# Side-chain changes in a nanobody modelled against a DUF4362 protein

The target was a DUF4362 domain-containing protein from Clostridiaceae, possibly a single domain of it. Its site combined a largely acidic helical surface with a neighbouring strand. All structures and binding effects described here were computed, and none was measured.

Target: MNNEKPHEYLALRDTGYMTINSVIDSSGIVDNDIPIRDFFENIDLNYPSKIIIEKYTLEGEPSFKIIEFNGKKIKYIYDLSKTIDKTIKTYKGNNYKIRHESNSIYYDLYNNNKFVINMIYYQIKKI

Starting nanobody: QVQLVETGGGLVQAGGSLRLSCAASGRTFSIFNIAWFRQAPGTEREFVALIKKDGSTNYADSVKGRFVISRDNDKNMAYLQMNSLKSEDTAIYYCGAIRSRLGGNSDSDELYTYWGQGTQVTVSS

Backbone model:
């Protein structure tokens, strides 16, 4: 059985080394979205980078969203292999867009100005 | 992440001028819209001026014609030239940065993710 947890790796920030763990809870809330923001800022600055985001289902099952930027293309891997679905899905594109809806942020994958899939969403912690 | 530091505040007589600077470190300004906000004691933080990534600008009505916002991405600097200062301009001035891709209401401080610690401007009457 080849059932390996994806290795955590976050994009490096200009200001120092970051922990590569990013977790979105079952309610879709993050305490600290710095790793997510840093990764997408790297794309805008044309810096190759990778982020691994762990999100738990309501039943407590881990899922992984792995996003890689190689300097030109974005590869998104949605790893549900440790959930009831038992699947791994891969998507490719060359750009992304950010949507802000009420208290939620969405990062959507695009390829040649065509929507491919929403990669990440989470809620901004309300003050 | 980007860190922001404001400088250039101080005491100035009414009718005078000051130039505020906002220096960025950690990341280049080139991916951000930059804004100045201000806050007097006992009041809410108030929008002053915005310069977008593409160079377009917006100003609060209270400062139009008196204040000029600009940016220099090569130096990671943004500036607020404040002319014809009034006592009502007395406040702590904050530089804020928001991802240009984020969009949203740029005159609202809710979506700005990076802030400096502020610089005091005091206009004597």
């Amino acid at each position: 059985m080849n059932n390996e947890k994806p290795h955590e790796y976050l994009a490096l920030r200009d200001t120092g080394y970051m922990t590569i763990n990013s977790v979105i809870d079952s309610s879709g809330i993050v305490d600290n979205d710095i790793p997510i923001r840093d990764f997408f800022e790297n794309i805008d600055l044309n810096y190759p980078s990778k982020i691994i985001i762990e999100k738990y289902t309501l039943e407590g099952e881990p899922s992984f969203k792995i996003i890689e930027f190689n300097g030109k293309k974005i590869k998104y891997i949605y790893d549900l292999s440790k959930t009831i679905d038992k699947t791994i899905k891969t998507y490719k594109g060359n750009n992304y867009k950010i949507r802000h809806e009420s208290n939620s942020i969405y990062y959507d994958l695009y390829n040649n100005n065509k929507f491919v899939i929403n990669m990440i969403y989470y809620q901004i912690k309300k003050i | 992440q980007v860190q922001l530091v404001e400088t250039g505040g101080g005491l100035v007589q009414a009718g005078g001028s000051l130039r505020l600077s906002c220096a960025a470190s950690g990341r280049t300004f080139s991916i951000f819209n930059i804004a100045w906000f201000r806050q007097a004691p006992g009041t809410e933080r108030e929008f002053v001026a915005l310069i977008k990534k593409d160079g377009s600008t917006n100003y609060a009505d209270s400062v139009k014609g008196r204040f000029v916002i600009s940016r220099d991405n090569d130096k990671n600097m943004a500036y607020l030239q404040m002319n014809s200062l009034k006592s009502e301009d007395t406040a702590i001035y904050y530089c804020g940065a928001i991802r240009s891709r984020l969009g949203g209401n740029s005159d609202s401080d809710e979506l700005y993710t990076y802030w400096g610690q502020g610089t005091q401007v005091t206009v004597s009457s």

Numbering runs sequentially along each chain and follows no antibody scheme. Every change was made in the nanobody and compared with the parent, the best design up to that point.

## Design 1

Ile31Phe + Arg99Leu was far inferior by the score, with no reliable pose. In the parent, CDR1 Ile31 lay against target Glu41, Asp44 and Leu45, while CDR3 Arg99 salt-bridged target Asp44 and hydrogen-bonded Tyr96. Leucine could form neither bond, and phenylalanine may have crowded the helix.

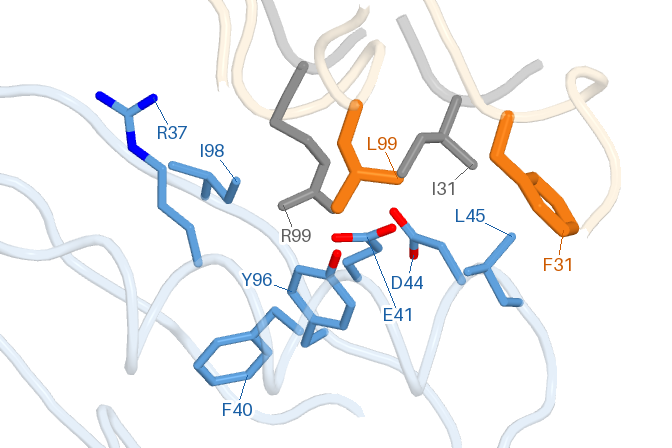
Arg99Leu and Ile31Phe near target Glu41, Asp44 and Leu45, with old side chains gray, new ones orange and target residues blue. Each close-up shows one of several predicted models, with close polar atoms joined by dashes; the text counts only contacts that most of the models share.

## Design 2

The score placed Arg99Lys + Leu111Tyr + Tyr114Val far below the parent, and placement was uncertain. Lysine kept the charge but lacked arginine's branched hydrogen-bonding group. Elsewhere in CDR3, tyrosine enlarged the residue touching target His100, and valine could not reproduce Tyr114's hydrogen bonds to target Arg37 and Glu41.

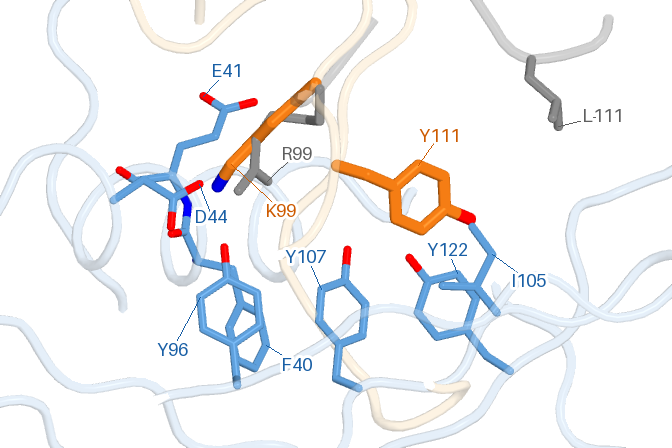
Arg99Lys and Leu111Tyr overlaid on the parent's pose, with target Glu41, Asp44 and Tyr107.

## Design 3

Ile31Asp + Arg101Tyr proved greatly inferior, yielding no dependable complex. CDR3 Arg101 had linked helix and strand, pairing with target Asp44 and hydrogen-bonding Asn95 and Tyr96. Tyrosine removed its charge, while aspartate at 31 risked repulsion from target Glu41 and Asp44.

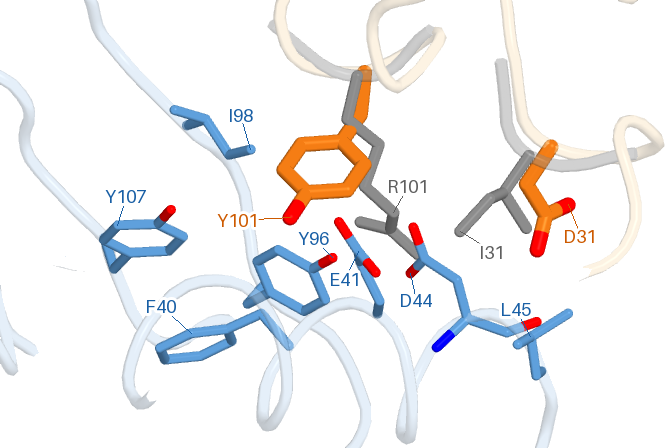
Arg101Tyr and Ile31Asp overlaid on the parent's pose, with target Glu41, Asp44 and Tyr96.

## Design 4

With Arg99His + Arg101Val, the score was far inferior and the pose unresolved. Both salt bridges to target Asp44 had depended on these arginines, and their shorter, largely uncharged replacements probably left that acid without a partner.

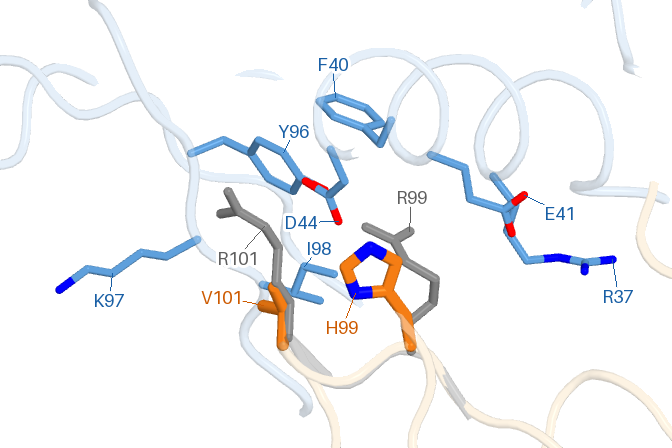
Arg101Val and Arg99His overlaid on the parent's pose, with target Asp44 and Tyr96.

## Design 5

Arg101Tyr + Leu102Met was also much inferior, with no credible placement. Methionine retained the hydrophobic character that suited target Ile98, so the lost charge and hydrogen bonds at 101 seemed the likelier cause, although neither change was tested alone.

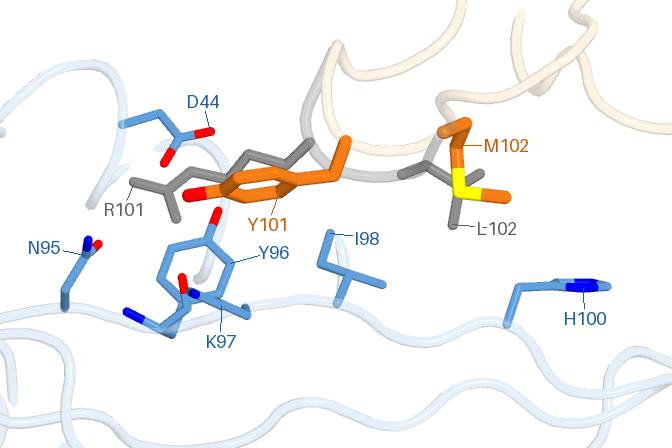
Arg101Tyr and Leu102Met overlaid on the parent's pose, with target Asp44, Tyr96 and Ile98.

## Design 6

Arg101Leu + Leu111His + Tyr114Ser fell far short by the score and could not be positioned reliably. Leucine offered no polar group to target Asp44, histidine made the contact with target His100 more polar, and serine was probably too short to reach target Arg37 and Glu41.

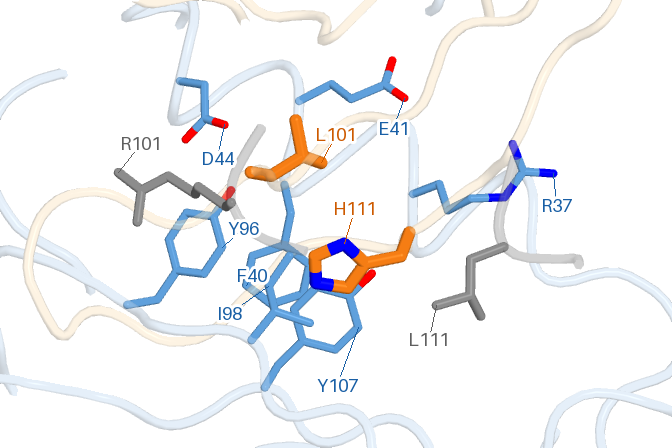
Arg101Leu and Leu111His overlaid on the parent's pose, with target Arg37, Asp44 and Tyr96.

## Design 7

For Gly26Asn + Arg101Phe + Leu111Trp, the result was far inferior, without a trustworthy pose. CDR1 Gly26 had made no lasting contact. Phenylalanine could not replace the bonds of Arg101, and tryptophan may have been too bulky beside target His100.

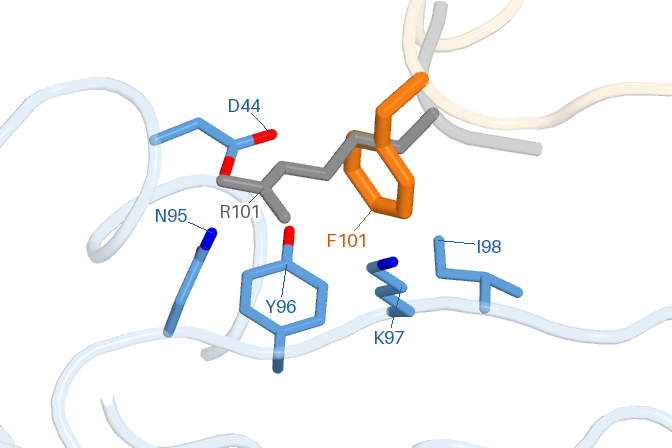
Arg101Phe overlaid on the parent's pose, with target Asp44, Asn95 and Tyr96.

## Design 8

Leu111Phe + Tyr114Phe scored as far inferior, again with uncertain placement, although both CDR3 arginines remained. The cause could have been the missing hydroxyl that had bonded target Arg37 and Glu41, the larger ring beside target His100, or both.

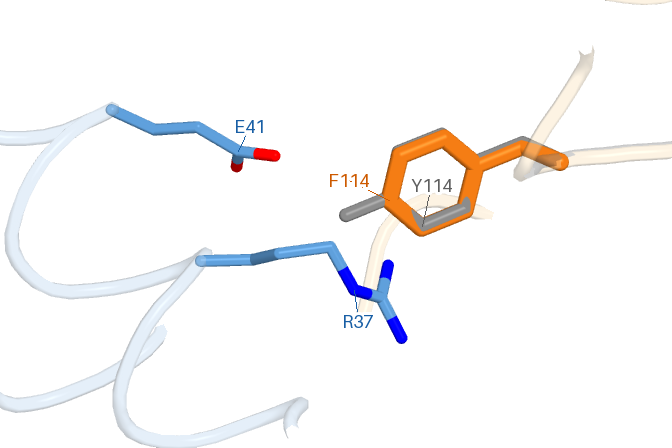
Tyr114Phe overlaid on the parent's pose, with target Arg37 and Glu41.

## Design 9

Leu111Asn + Thr113Glu was superior by the score and became the parent. The changed residues' contacts did not explain this: asparagine only grazed target His100, and glutamate, replacing a threonine that had rested on target Arg37, approached the like-charged target Glu41. Nanobody Arg99 meanwhile exchanged its bonds to target Asp44 and Tyr96 for a hydrogen bond to Tyr107, possibly a more favorable arrangement.

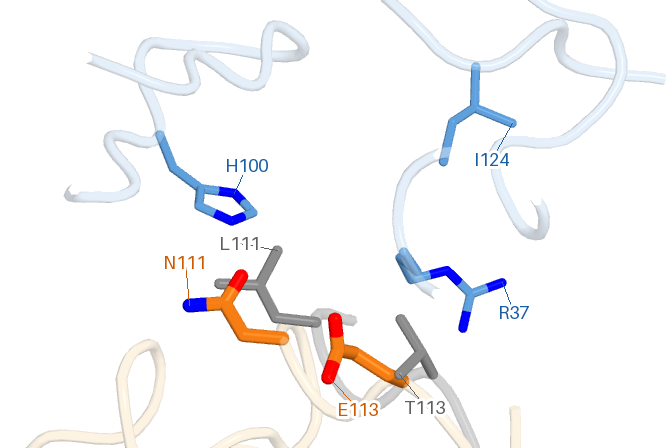
Thr113Glu and Leu111Asn with target Arg37 and His100.

## Design 10

Against this parent, Arg99Leu + Tyr114Asn was far inferior and gave no settled pose. Leucine could not hydrogen-bond target Tyr107, and asparagine probably lacked the reach of Tyr114 toward target Arg37 and Glu41.

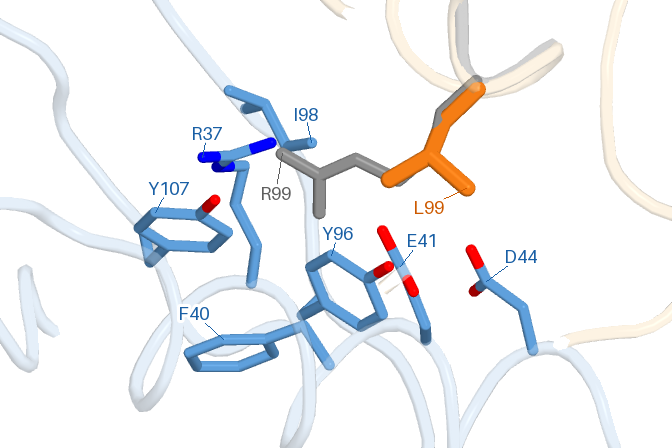
Arg99Leu overlaid on the parent's pose, with target Glu41 and Tyr107.

## Design 11

A far inferior score and a doubtful pose followed Ile31Phe + Arg99Tyr + Leu102Asn. Rigid rings replaced the side chains fitted against the target helix and Tyr107, while asparagine was presumably a poor substitute for leucine against target Ile98 and His100.

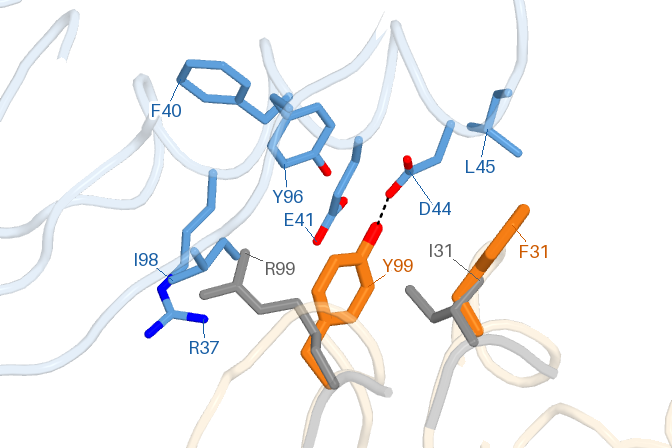
Arg99Tyr and Ile31Phe with target Glu41, Asp44 and Leu45.

## Design 12

Arg27Gly + Ser30Gln + Arg99Lys ranked as greatly inferior, with no reliable complex. Glycine removed CDR1 Arg27's salt bridges to target Asp38 and Glu41, whereas Ser30 had only brushed target Leu45. Lysine appeared at 99 in a second inferior design, suggesting, without proving, that charge alone was insufficient there.

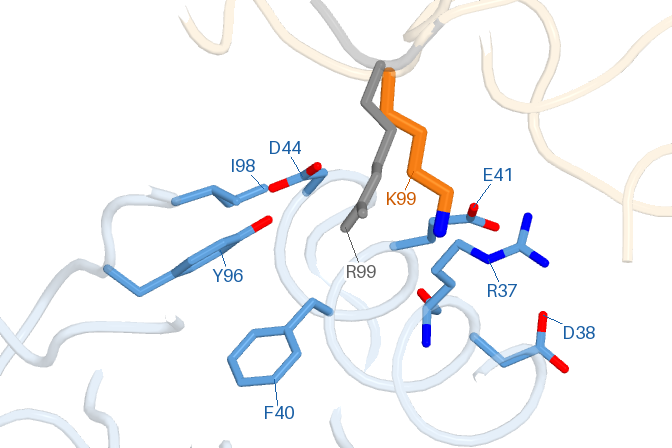
Arg99Lys overlaid on the parent's pose, with target Glu41, Asp44 and Tyr96.

## Design 13

Arg101Lys + Gly103Val gave a superior score and was carried forward. Unlike the uncharged replacements at 101, lysine preserved the salt bridge to target Asp44 and the hydrogen bond to Asn95, though not the bonds to Tyr96. Valine rested on target Lys97, where glycine had made no stable contact.

Both new residues formed main-chain hydrogen bonds with target Ile98, which nanobody Arg99 now also touched. This strand-like pairing, which suits a β-branched residue such as valine, plausibly outweighed the lost packing of nanobody Thr28 and Tyr114.

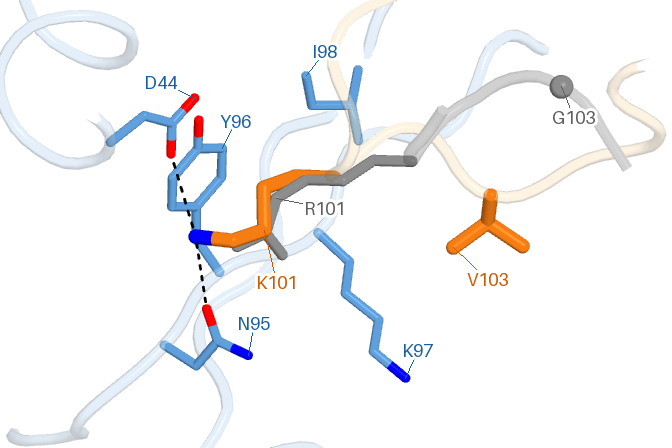
Arg101Lys and Gly103Val with target Asp44, Asn95, Lys97 and Ile98.

## Design 14

Asn105Gly + Glu113Asp was about equal to the parent by the score and was not kept. CDR3 position 105 made no persistent contact in either form. Aspartate lay against target Arg37, which glutamate had only skimmed, but formed no salt bridge. Small packing shifts elsewhere brought no evident benefit.

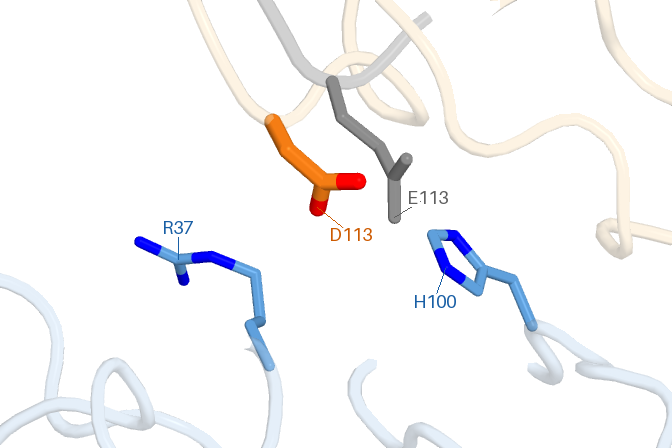
Glu113Asp with target Arg37 and His100.

## Design 15

By the score, Ser30Arg + Phe32Tyr + Glu113Asp was superior, and it replaced the parent. CDR1 Tyr32 packed against target Glu41 and hydrogen-bonded it, turning a marginal contact into a specific one. Asp113 this time salt-bridged target Arg37, while Arg30 only brushed target Leu45 and Tyr47. The new bonds may have compensated for nanobody Arg27 losing its salt bridges. Since Glu113Asp had brought no gain in design 14, any benefit from it probably depended on its companions.

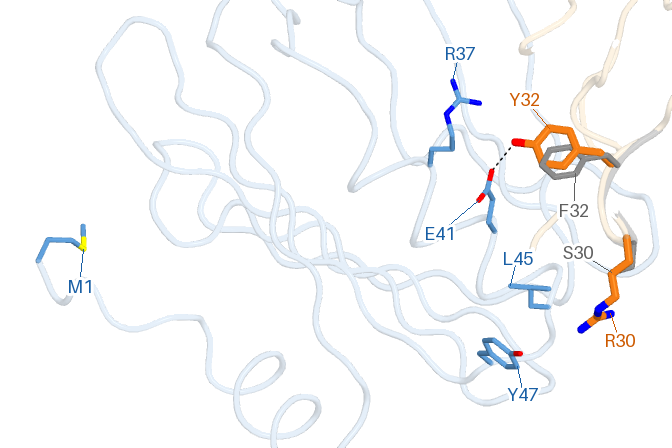
Phe32Tyr and Ser30Arg with target Glu41, Leu45 and Tyr47.

## Design 16

Ser108Asn + Asn111Leu emerged superior and was retained. CDR3 position 108 had no steady contact before or after. Restoring the original leucine re-established packing against target His100, the likelier source of the gain, although nanobody Leu102 lost a contact with the target's own Arg99. This suggested that asparagine at 111 had not driven the gain in design 9.

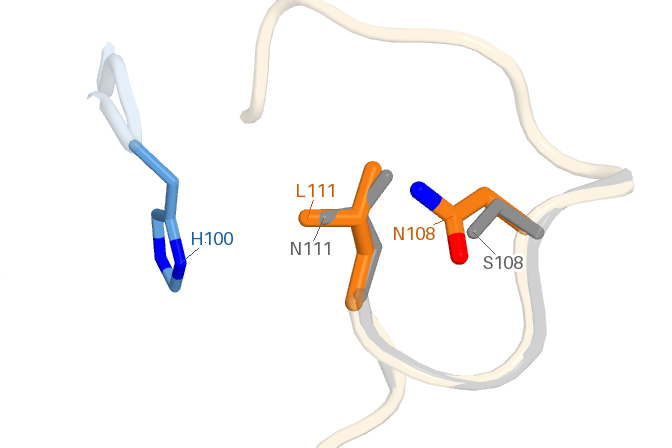
Asn111Leu and Ser108Asn near target His100, with the parent overlaid on the new pose.

## Final design and preferences of the site

Design 16 was the best overall, far superior to the start by the score, and its interface was predicted with confidence. It carried Ser30Arg + Phe32Tyr + Arg101Lys + Gly103Val + Ser108Asn + Thr113Asp.

Final nanobody: QVQLVETGGGLVQAGGSLRLSCAASGRTFRIYNIAWFRQAPGTEREFVALIKKDGSTNYADSVKGRFVISRDNDKNMAYLQMNSLKSEDTAIYYCGAIRSKLVGNSDNDELYDYWGQGTQVTVSS

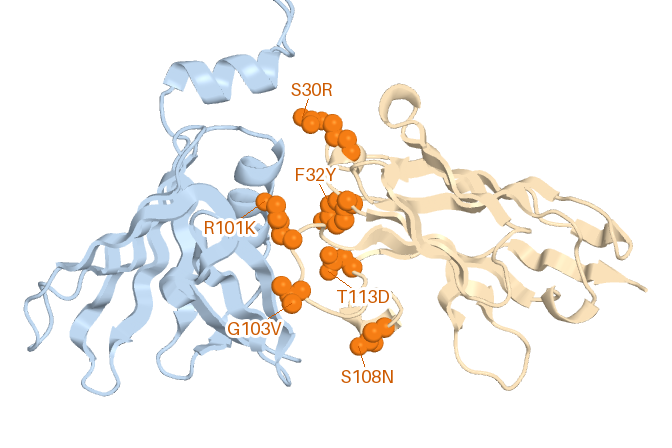
The final complex, with the target pale blue, the nanobody pale orange and side chains differing from the start as orange spheres.

At the target helix, the predictions favored a compact hydrophobic residue at nanobody position 31 against Glu41, Asp44 and Leu45, tyrosine at 32 bonding Arg37 and Glu41, and aspartate at 113 pairing with Arg37. Along the target strand, they favored a long cation at 101 reaching Asp44 and Asn95, main-chain pairing of 101 and 103 with Ile98, and aliphatic residues at 102, 103 and 111 covering Lys97, Ile98 and His100. Arginine remained preferred at 99, bonding target Tyr107 despite lying near the like-charged target Arg37.

The predictions disfavored replacing nanobody Arg99 or Ile31, removing the charge at 101, and placing aromatic rings at 111. Replacing Tyr114 also fared badly, though it was no longer a main contact in the final model. Each of these changes came with others, so their individual costs remained uncertain.